The target is a transposase IS30-like HTH domain-containing protein from Eubacteriales.

Target sequence: MSKRHLMLKDRMELERLYGKGFGAAEIATKLKVHRSTVYNELKRGDTGEMDENGRFGYSAELAQQRLLENYRQRRTARA

Starting antibody Fv, numbered sequentially along each chain: VH: QVQLVQSGAEVKKPGSSVKVSCKASGYTFIDYVIHWVRQAPGQGLEWMGEIFPRLGMIDYNQRFKGRVTITADESTSTAYMELSSLRSEDTAVYYCARGLEDAPLVLGIWGQGTLVTVSS VL: DIVMTQTPLSLSVTPGQPASISCRSSQSLVDINGDTYLHWYLQKPGQSPQLLIYEVSNRYSGVPDRFSGSGSGTDFTLKISRVEAEDVGVYYCMQDNEVSDTFGQGTKLEIK

Folding the sequences together gives this model.
Amino acid sequence: MSKRHLMLKDRMELERLYGKGFGAAEIATKLKVHRSTVYNELKRGDTGEMDENGRFGYSAELAQQRLLENYRQRRTARA
Amino acid sequence: QVQLVQSGAEVKKPGSSVKVSCKASGYTFIDYVIHWVRQAPGQGLEWMGEIFPRLGMIDYNQRFKGRVTITADESTSTAYMELSSLRSEDTAVYYCARGLEDAPLVLGIWGQGTLVTVSS
Amino acid sequence: DIVMTQTPLSLSVTPGQPASISCRSSQSLVDINGDTYLHWYLQKPGQSPQLLIYEVSNRYSGVPDRFSGSGSGTDFTLKISRVEAEDVGVYYCMQDNEVSDTFGQGTKLEIK
């Protein structure tokens, strides 16, 4: 089976759930992904600033930007 | 040089609590998930729970409902597991283990283990 | 909980001969993304467990290539192509597809 990739829509839902204070297992269940995917995604979009729940924040937009920037950097380095 | 060094063996009475420490070195502590696994004498491995210190995210094996508390102290790079209301069945070696970078639930690095003996 | 069942529970092997250990899960370990969350650990006598194989078939760093993993769905196999004395210990399969994570009951490998 093909891997399901998180799209921007999925990242926005993750942001919403994380902002409510949900844990990795709950978010994984709601998004129908493995909790390792949730952990890895939260690292990708880590804002570096504490959110209102006392955790490092997550930004769907930042995660999307970093994904696209990493892709561009890899293509440039190989060219 | 990546290491997990656990606190020493403990002897406890039924009804008390134990708190085992797991000091990490050789890597950026908050960026990896830490897991706790126990092994009763002559028996297999039992997963107890996990913590992602950077995010304060914790999941527990429901079998331990309300008896286990997992925490982390970022300033000392140390994870803790506390088990309360101890019974003789809790006699076991308790391990901490660290996930892999891109597979945080795969237990790549293990502590040396901490024997907790519960006896009257 | 997902129940992990290993067979055999005990195995005696002449050095240099192959060994095969089976692990069966009570439900599929394949998620909607096609990833399979089955791992193998070895606990040598008197030691902490160590990772051998992750996600069915990936050897962890430093694990000899005589160890291989295979399987899909609910049925998984760890093979040792040529057993050496250092391979003695208890082998565990483990799933992390759903919390709570669970291990098989273990397979003890001994040298004949």

All structures and binding changes described here are computational predictions, not laboratory measurements.

The first variant carries light D96T in CDR-L3, where the aspartate hydrogen-bonds to target H34 through both its backbone and its side chain. Predicted affinity rises sharply over the starting design, and the variant becomes the current lead. The threonine keeps only the backbone bond, while light D31 comes to rest against target H34. The side-chain bond appears dispensable, and a small neutral residue may let the light-chain loops settle better around the histidine.

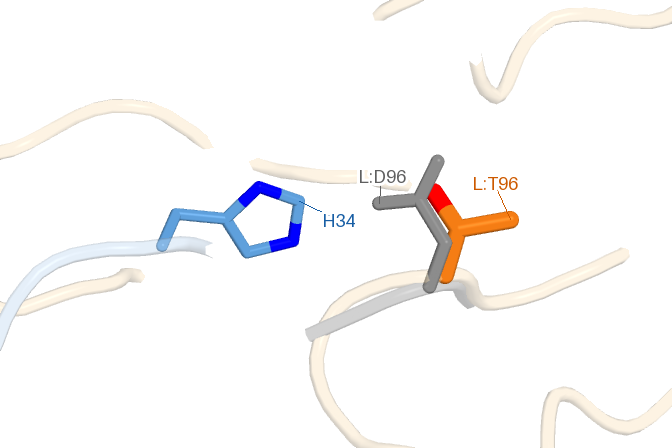
Light D96T is shown beside target H34, with the old side chain in gray, the new one in orange and the target in blue. Each close-up shows one of several predicted models, with close polar atoms joined by dashes; the discussion ignores those that don't recur across predictions.

Light D101E lengthens a CDR-L3 aspartate that forms a salt bridge with target R35. The variant is predicted to bind far more weakly than the current lead and is set aside. Its modelled complex is too uncertain for contacts to be read. Since the charge is unchanged, the likely problem is geometry: an extra methylene may carry the carboxylate out of position.

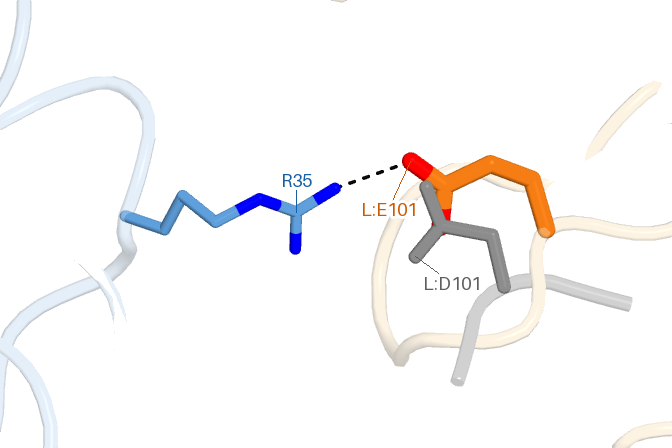
Light D101E is shown with target R35.

The next variant pairs heavy E50Q with light N97Q. Heavy E50, in CDR-H2, forms a salt bridge with target R35 and also lies against target Y39 and hydrogen-bonds to it, while light N97 in CDR-L3 only grazes target H34. The pair underperforms badly in silico, and neither substitution is kept. No reliable binding arrangement emerges. Removing the negative charge beside the arginine is a plausible cause, but its effect cannot be separated from that of the light-chain change.

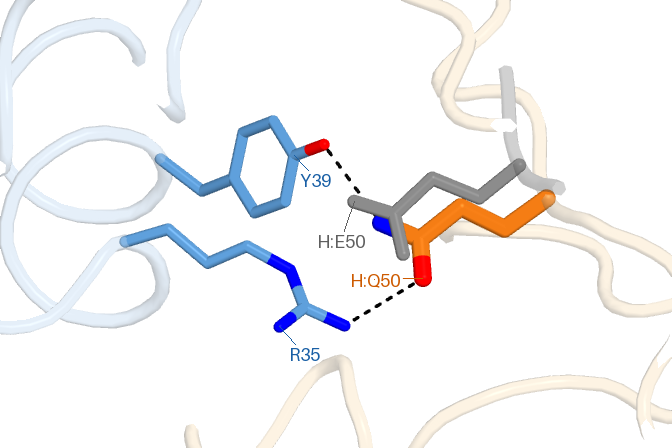
Heavy E50Q appears alongside target R35 and Y39.

Heavy G56W puts a large aromatic ring in place of a CDR-H2 glycine that just brushes target R55. Predicted affinity is essentially unchanged, so the current lead keeps its glycine. The tryptophan finds no lasting partner on the target, which suggests that the position has room for bulk but gains nothing from size alone.

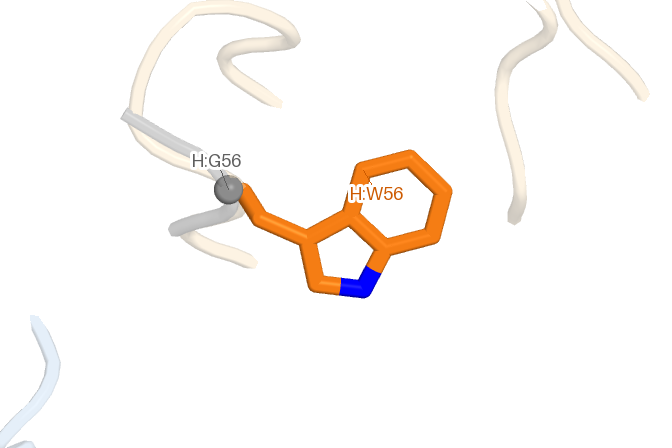
Heavy G56W is shown with no target residue near enough to draw.

In the same loop, heavy R54K replaces an arginine that forms a salt bridge with target D46 and leans on target F56. Predicted affinity falls steeply, and the arginine stays. The variant cannot be placed on the target with confidence. Lysine retains the positive charge, so the loss may reflect its shorter reach or the absence of the flat guanidinium group, which suits both a carboxylate and an aromatic neighbor.

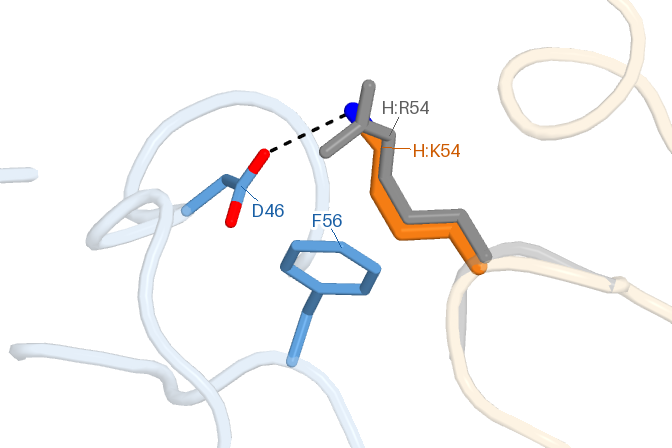
Target D46 and F56 are drawn around heavy R54K.

Heavy F52L, also in CDR-H2, trims a phenylalanine that contacts target Y39 and K43. This variant is predicted to bind more tightly and becomes the current lead, with light D96T retained. The leucine stays against the tyrosine and no longer reaches the lysine. A lost contact does not itself explain the gain, though a smaller hydrophobic side chain may fit more comfortably beside target Y39.

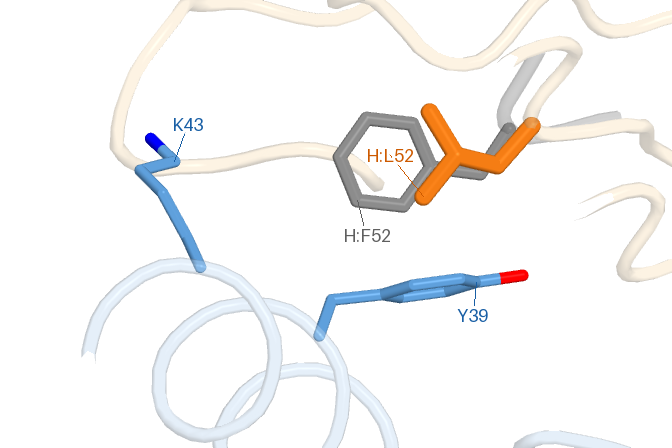
Heavy F52L is shown with target Y39 and K43.

Light Y37D exchanges a CDR-L1 tyrosine that lies against target H34 for a short acidic residue. It underperforms the current lead by a wide margin in silico and is dropped. The aspartate hydrogen-bonds to the histidine, and other contacts in the loop shift: light I32 meets target V33, and light N33 trades its bond to the backbone of target R4 for one to target T37. These additions apparently cannot replace the broad surface of the aromatic ring.

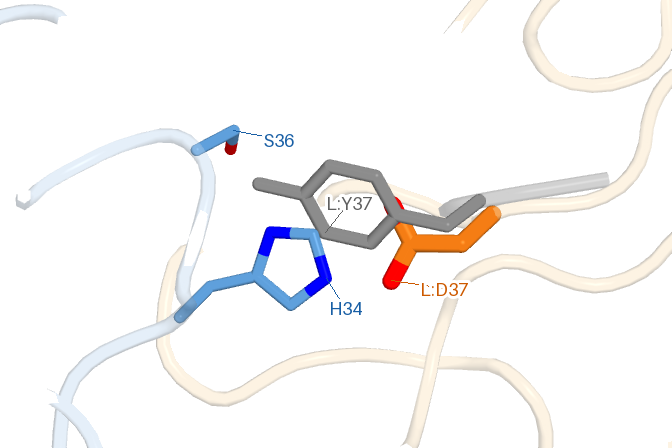
Light Y37D appears next to target H34 and S36.

With light D101Y, the aspartate that pairs with target R35 becomes a tyrosine. The result is a large fall in predicted affinity, leaving the current lead in place. The tyrosine still hydrogen-bonds to the arginine, but a bulky neutral group is probably a poor substitute for a compact, charged partner.

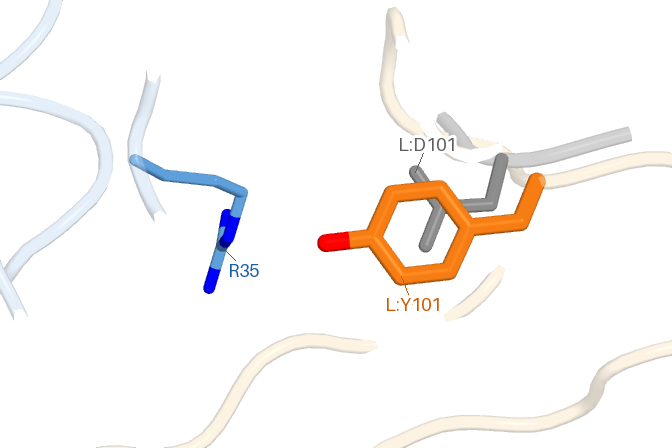
Light D101Y is drawn beside target R35.

Light N33D and light N97F are tested together. In the current lead, light N33 in CDR-L1 touches target K3 and R4 and hydrogen-bonds to the backbone of the latter, while the backbone of light N97 bonds to target H34. The variant performs about as well as the current lead in silico and is not carried forward. The new aspartate contacts target S2 instead, and the phenylalanine preserves the backbone bond, which needs no particular side chain. Both positions may be tolerant, although opposing effects could also cancel.

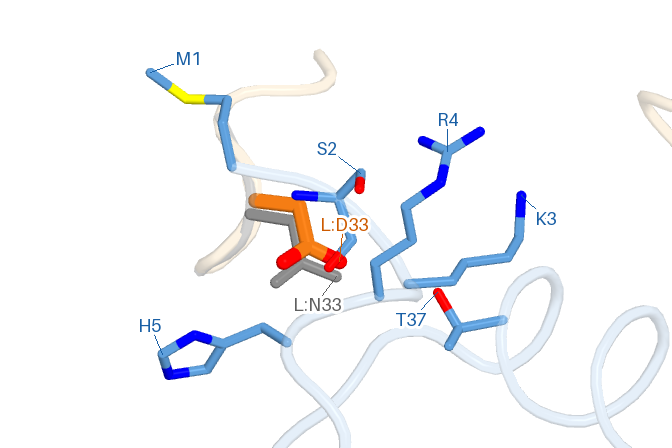
Light N33D is shown with target M1, S2, K3, R4, H5 and T37.

Light D101F places a nonpolar ring where the aspartate makes its salt bridge to target R35. Binding is predicted to be much weaker, and the substitution is discarded. The phenylalanine hardly reaches the arginine, which now pairs with heavy D59 and loses its contacts with heavy L105 and light V99. The bond from light N33 to the backbone of target R4 also disappears. Taken with the glutamate and tyrosine results, this suggests that light position 101 needs both a negative charge and a short side chain.

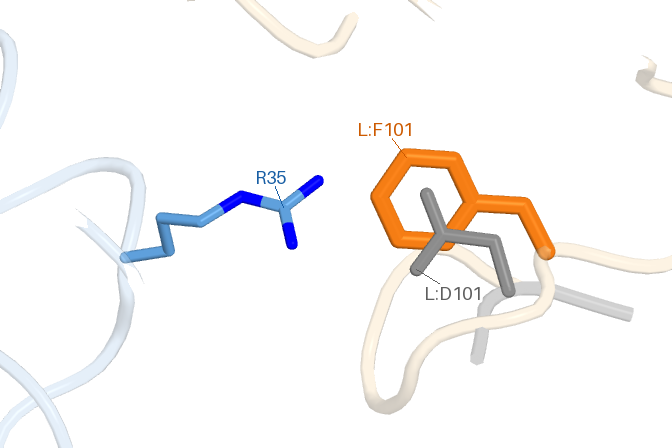
Target R35 is shown with light D101F.

Light G34Y adds a side chain at a CDR-L1 glycine that has no consistent contact with the target. Predicted affinity holds level, and the current lead is unchanged. The tyrosine reaches target M1, while light D31 loses touch with target H34. The changes may offset each other, or a contact with the probably mobile end of the target may be worth little.

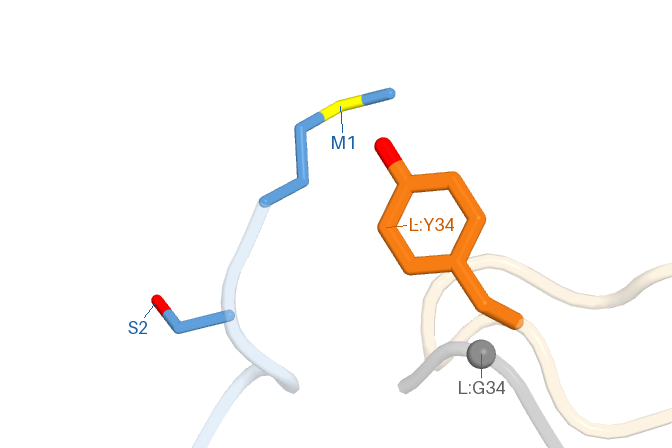
Light G34Y appears with target M1 and S2.

Heavy L55H and heavy G56I alter adjacent CDR-H2 positions. The leucine sits against target Y18, L42 and F56, and the glycine makes no persistent contact in the current lead. The variant outperforms in silico and becomes the current lead, adding both substitutions to light D96T and heavy F52L. The histidine keeps the leucine's neighbors, hydrogen-bonds to target D46 and bonds through its backbone to target R55. The isoleucine rests against that same arginine, and heavy R54 gains a backbone-to-backbone bond with target F56. Adding polar bonds while preserving hydrophobic contact probably explains the gain, but neither substitution can be credited alone.

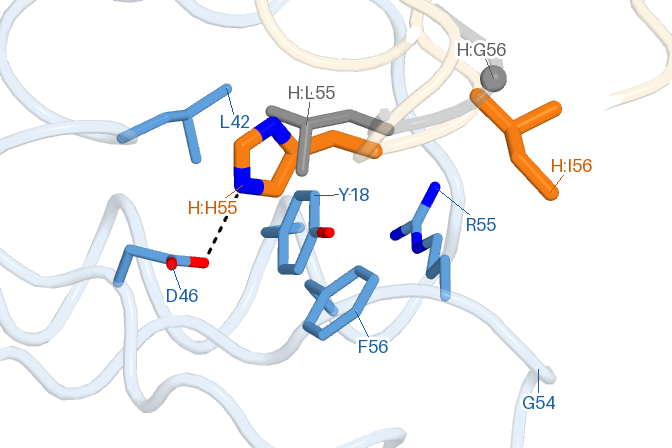
Heavy L55H and heavy G56I are shown among target Y18, L42, D46, G54, R55 and F56.

Heavy I58L changes the branching of a CDR-H2 side chain at a position that only skims target G23. There is no appreciable change in predicted affinity, and the isoleucine is retained. The leucine makes similarly faint contact with target G23 and A24, so the position seems too peripheral for such a conservative swap to matter.

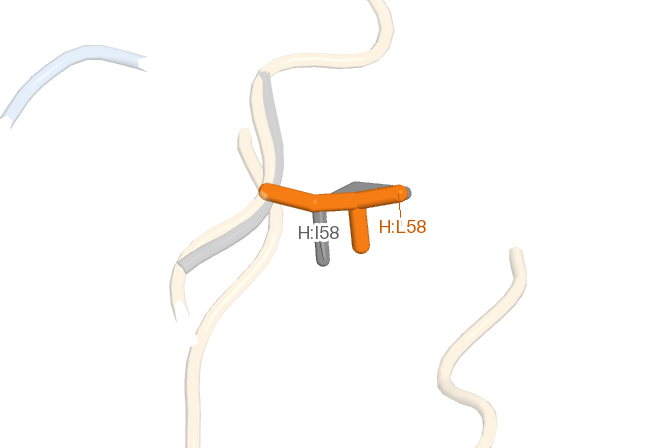
Heavy I58L is drawn without target residues, as none lies close enough.

Heavy E50W puts tryptophan in place of the glutamate that forms a salt bridge with target R35 and a hydrogen bond with target Y39. Predicted affinity falls far below that of the current lead, which keeps the glutamate. The tryptophan makes only glancing contact with the arginine and no longer engages the tyrosine. Heavy D59 and the backbone of light T96 pick up target R35, light N33 bonds to target T37, and light V99 loses target A25. The rearrangement apparently does not compensate for the missing carboxylate, a reading consistent with the variant containing heavy E50Q.

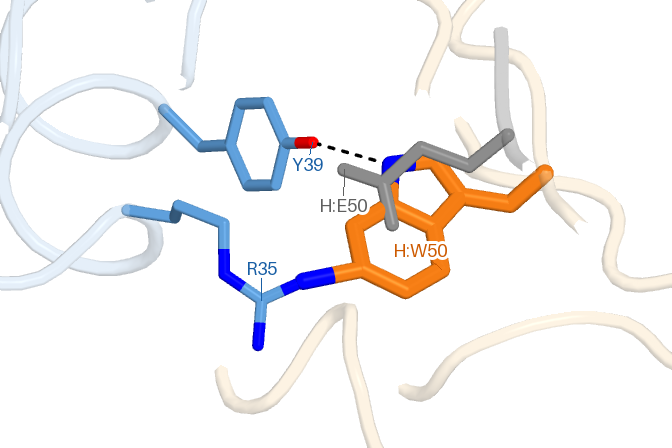
Heavy E50W is shown beside target R35 and Y39.

The pair light N33D and light N97F returns, now on the current lead that includes heavy H55 and I56. Here light N33 touches target R4 and bonds to its backbone, and light N97 bonds through its own backbone to target H34. The variant is predicted to bind about as tightly as the current lead and is not adopted. The aspartate stays against the arginine without the hydrogen bond, and the phenylalanine keeps the backbone bond. A neutral result on both backgrounds suggests that neither asparagine side chain is essential.

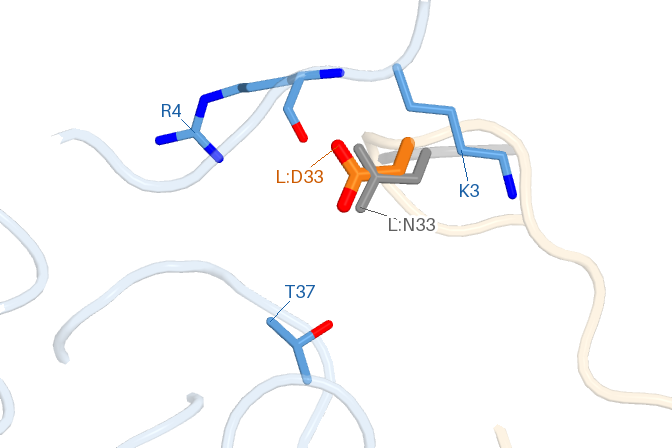
Light N33D is drawn with target K3, R4 and T37.

The best design overall combines light D96T with heavy F52L, L55H and G56I. It is predicted to bind far more tightly than the starting design, and its interface is modelled with confidence.

Its sequence is: VH: QVQLVQSGAEVKKPGSSVKVSCKASGYTFIDYVIHWVRQAPGQGLEWMGEILPRHIMIDYNQRFKGRVTITADESTSTAYMELSSLRSEDTAVYYCARGLEDAPLVLGIWGQGTLVTVSS VL: DIVMTQTPLSLSVTPGQPASISCRSSQSLVDINGDTYLHWYLQKPGQSPQLLIYEVSNRYSGVPDRFSGSGSGTDFTLKISRVEAEDVGVYYCMQTNEVSDTFGQGTKLEIK

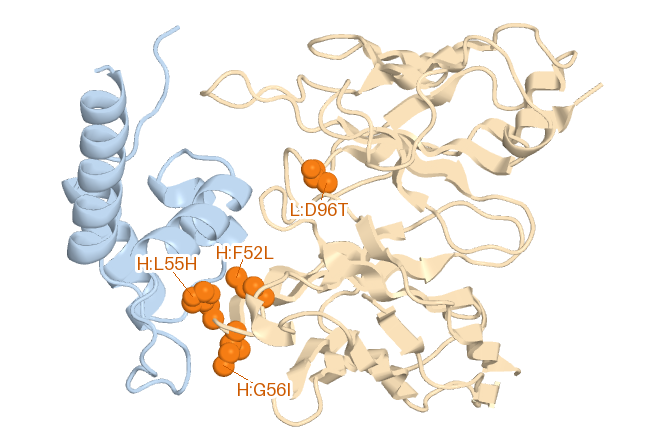
The whole complex is shown with the target in pale blue, the binder in pale orange and the side chains that differ from the start as orange spheres.

The predictions favor a binder that meets target R35 with precisely placed acids: glutamate at heavy 50 and aspartate at light 101. Target Y39 takes a hydrogen bond from that glutamate and hydrophobic contact from heavy V33, L52, P104 and L105, with leucine preferred over phenylalanine at heavy 52. Around target H34, the favored arrangement is tyrosine at light 37, the small neutral threonine at light 96, and backbone hydrogen bonds from CDR-L3.

At the patch formed by target Y18, L42, D46, R55 and F56, the predictions favor arginine at heavy 54, followed by the histidine and isoleucine pair at heavy 55 and 56, which combines close packing with hydrogen bonds. Heavy M57 adds nonpolar contact nearby, and heavy D102 supplies an acid for target K43.

The changes to avoid, on this computed evidence, are replacing either acid at heavy 50 or light 101 with an aromatic residue and exchanging light Y37 for aspartate. Preserving charge is no guarantee, since light D101E and heavy R54K both lower predicted affinity sharply. The substitutions tried at light 33, 34 and 97 and at heavy 58 are tolerated but bring no predicted gain.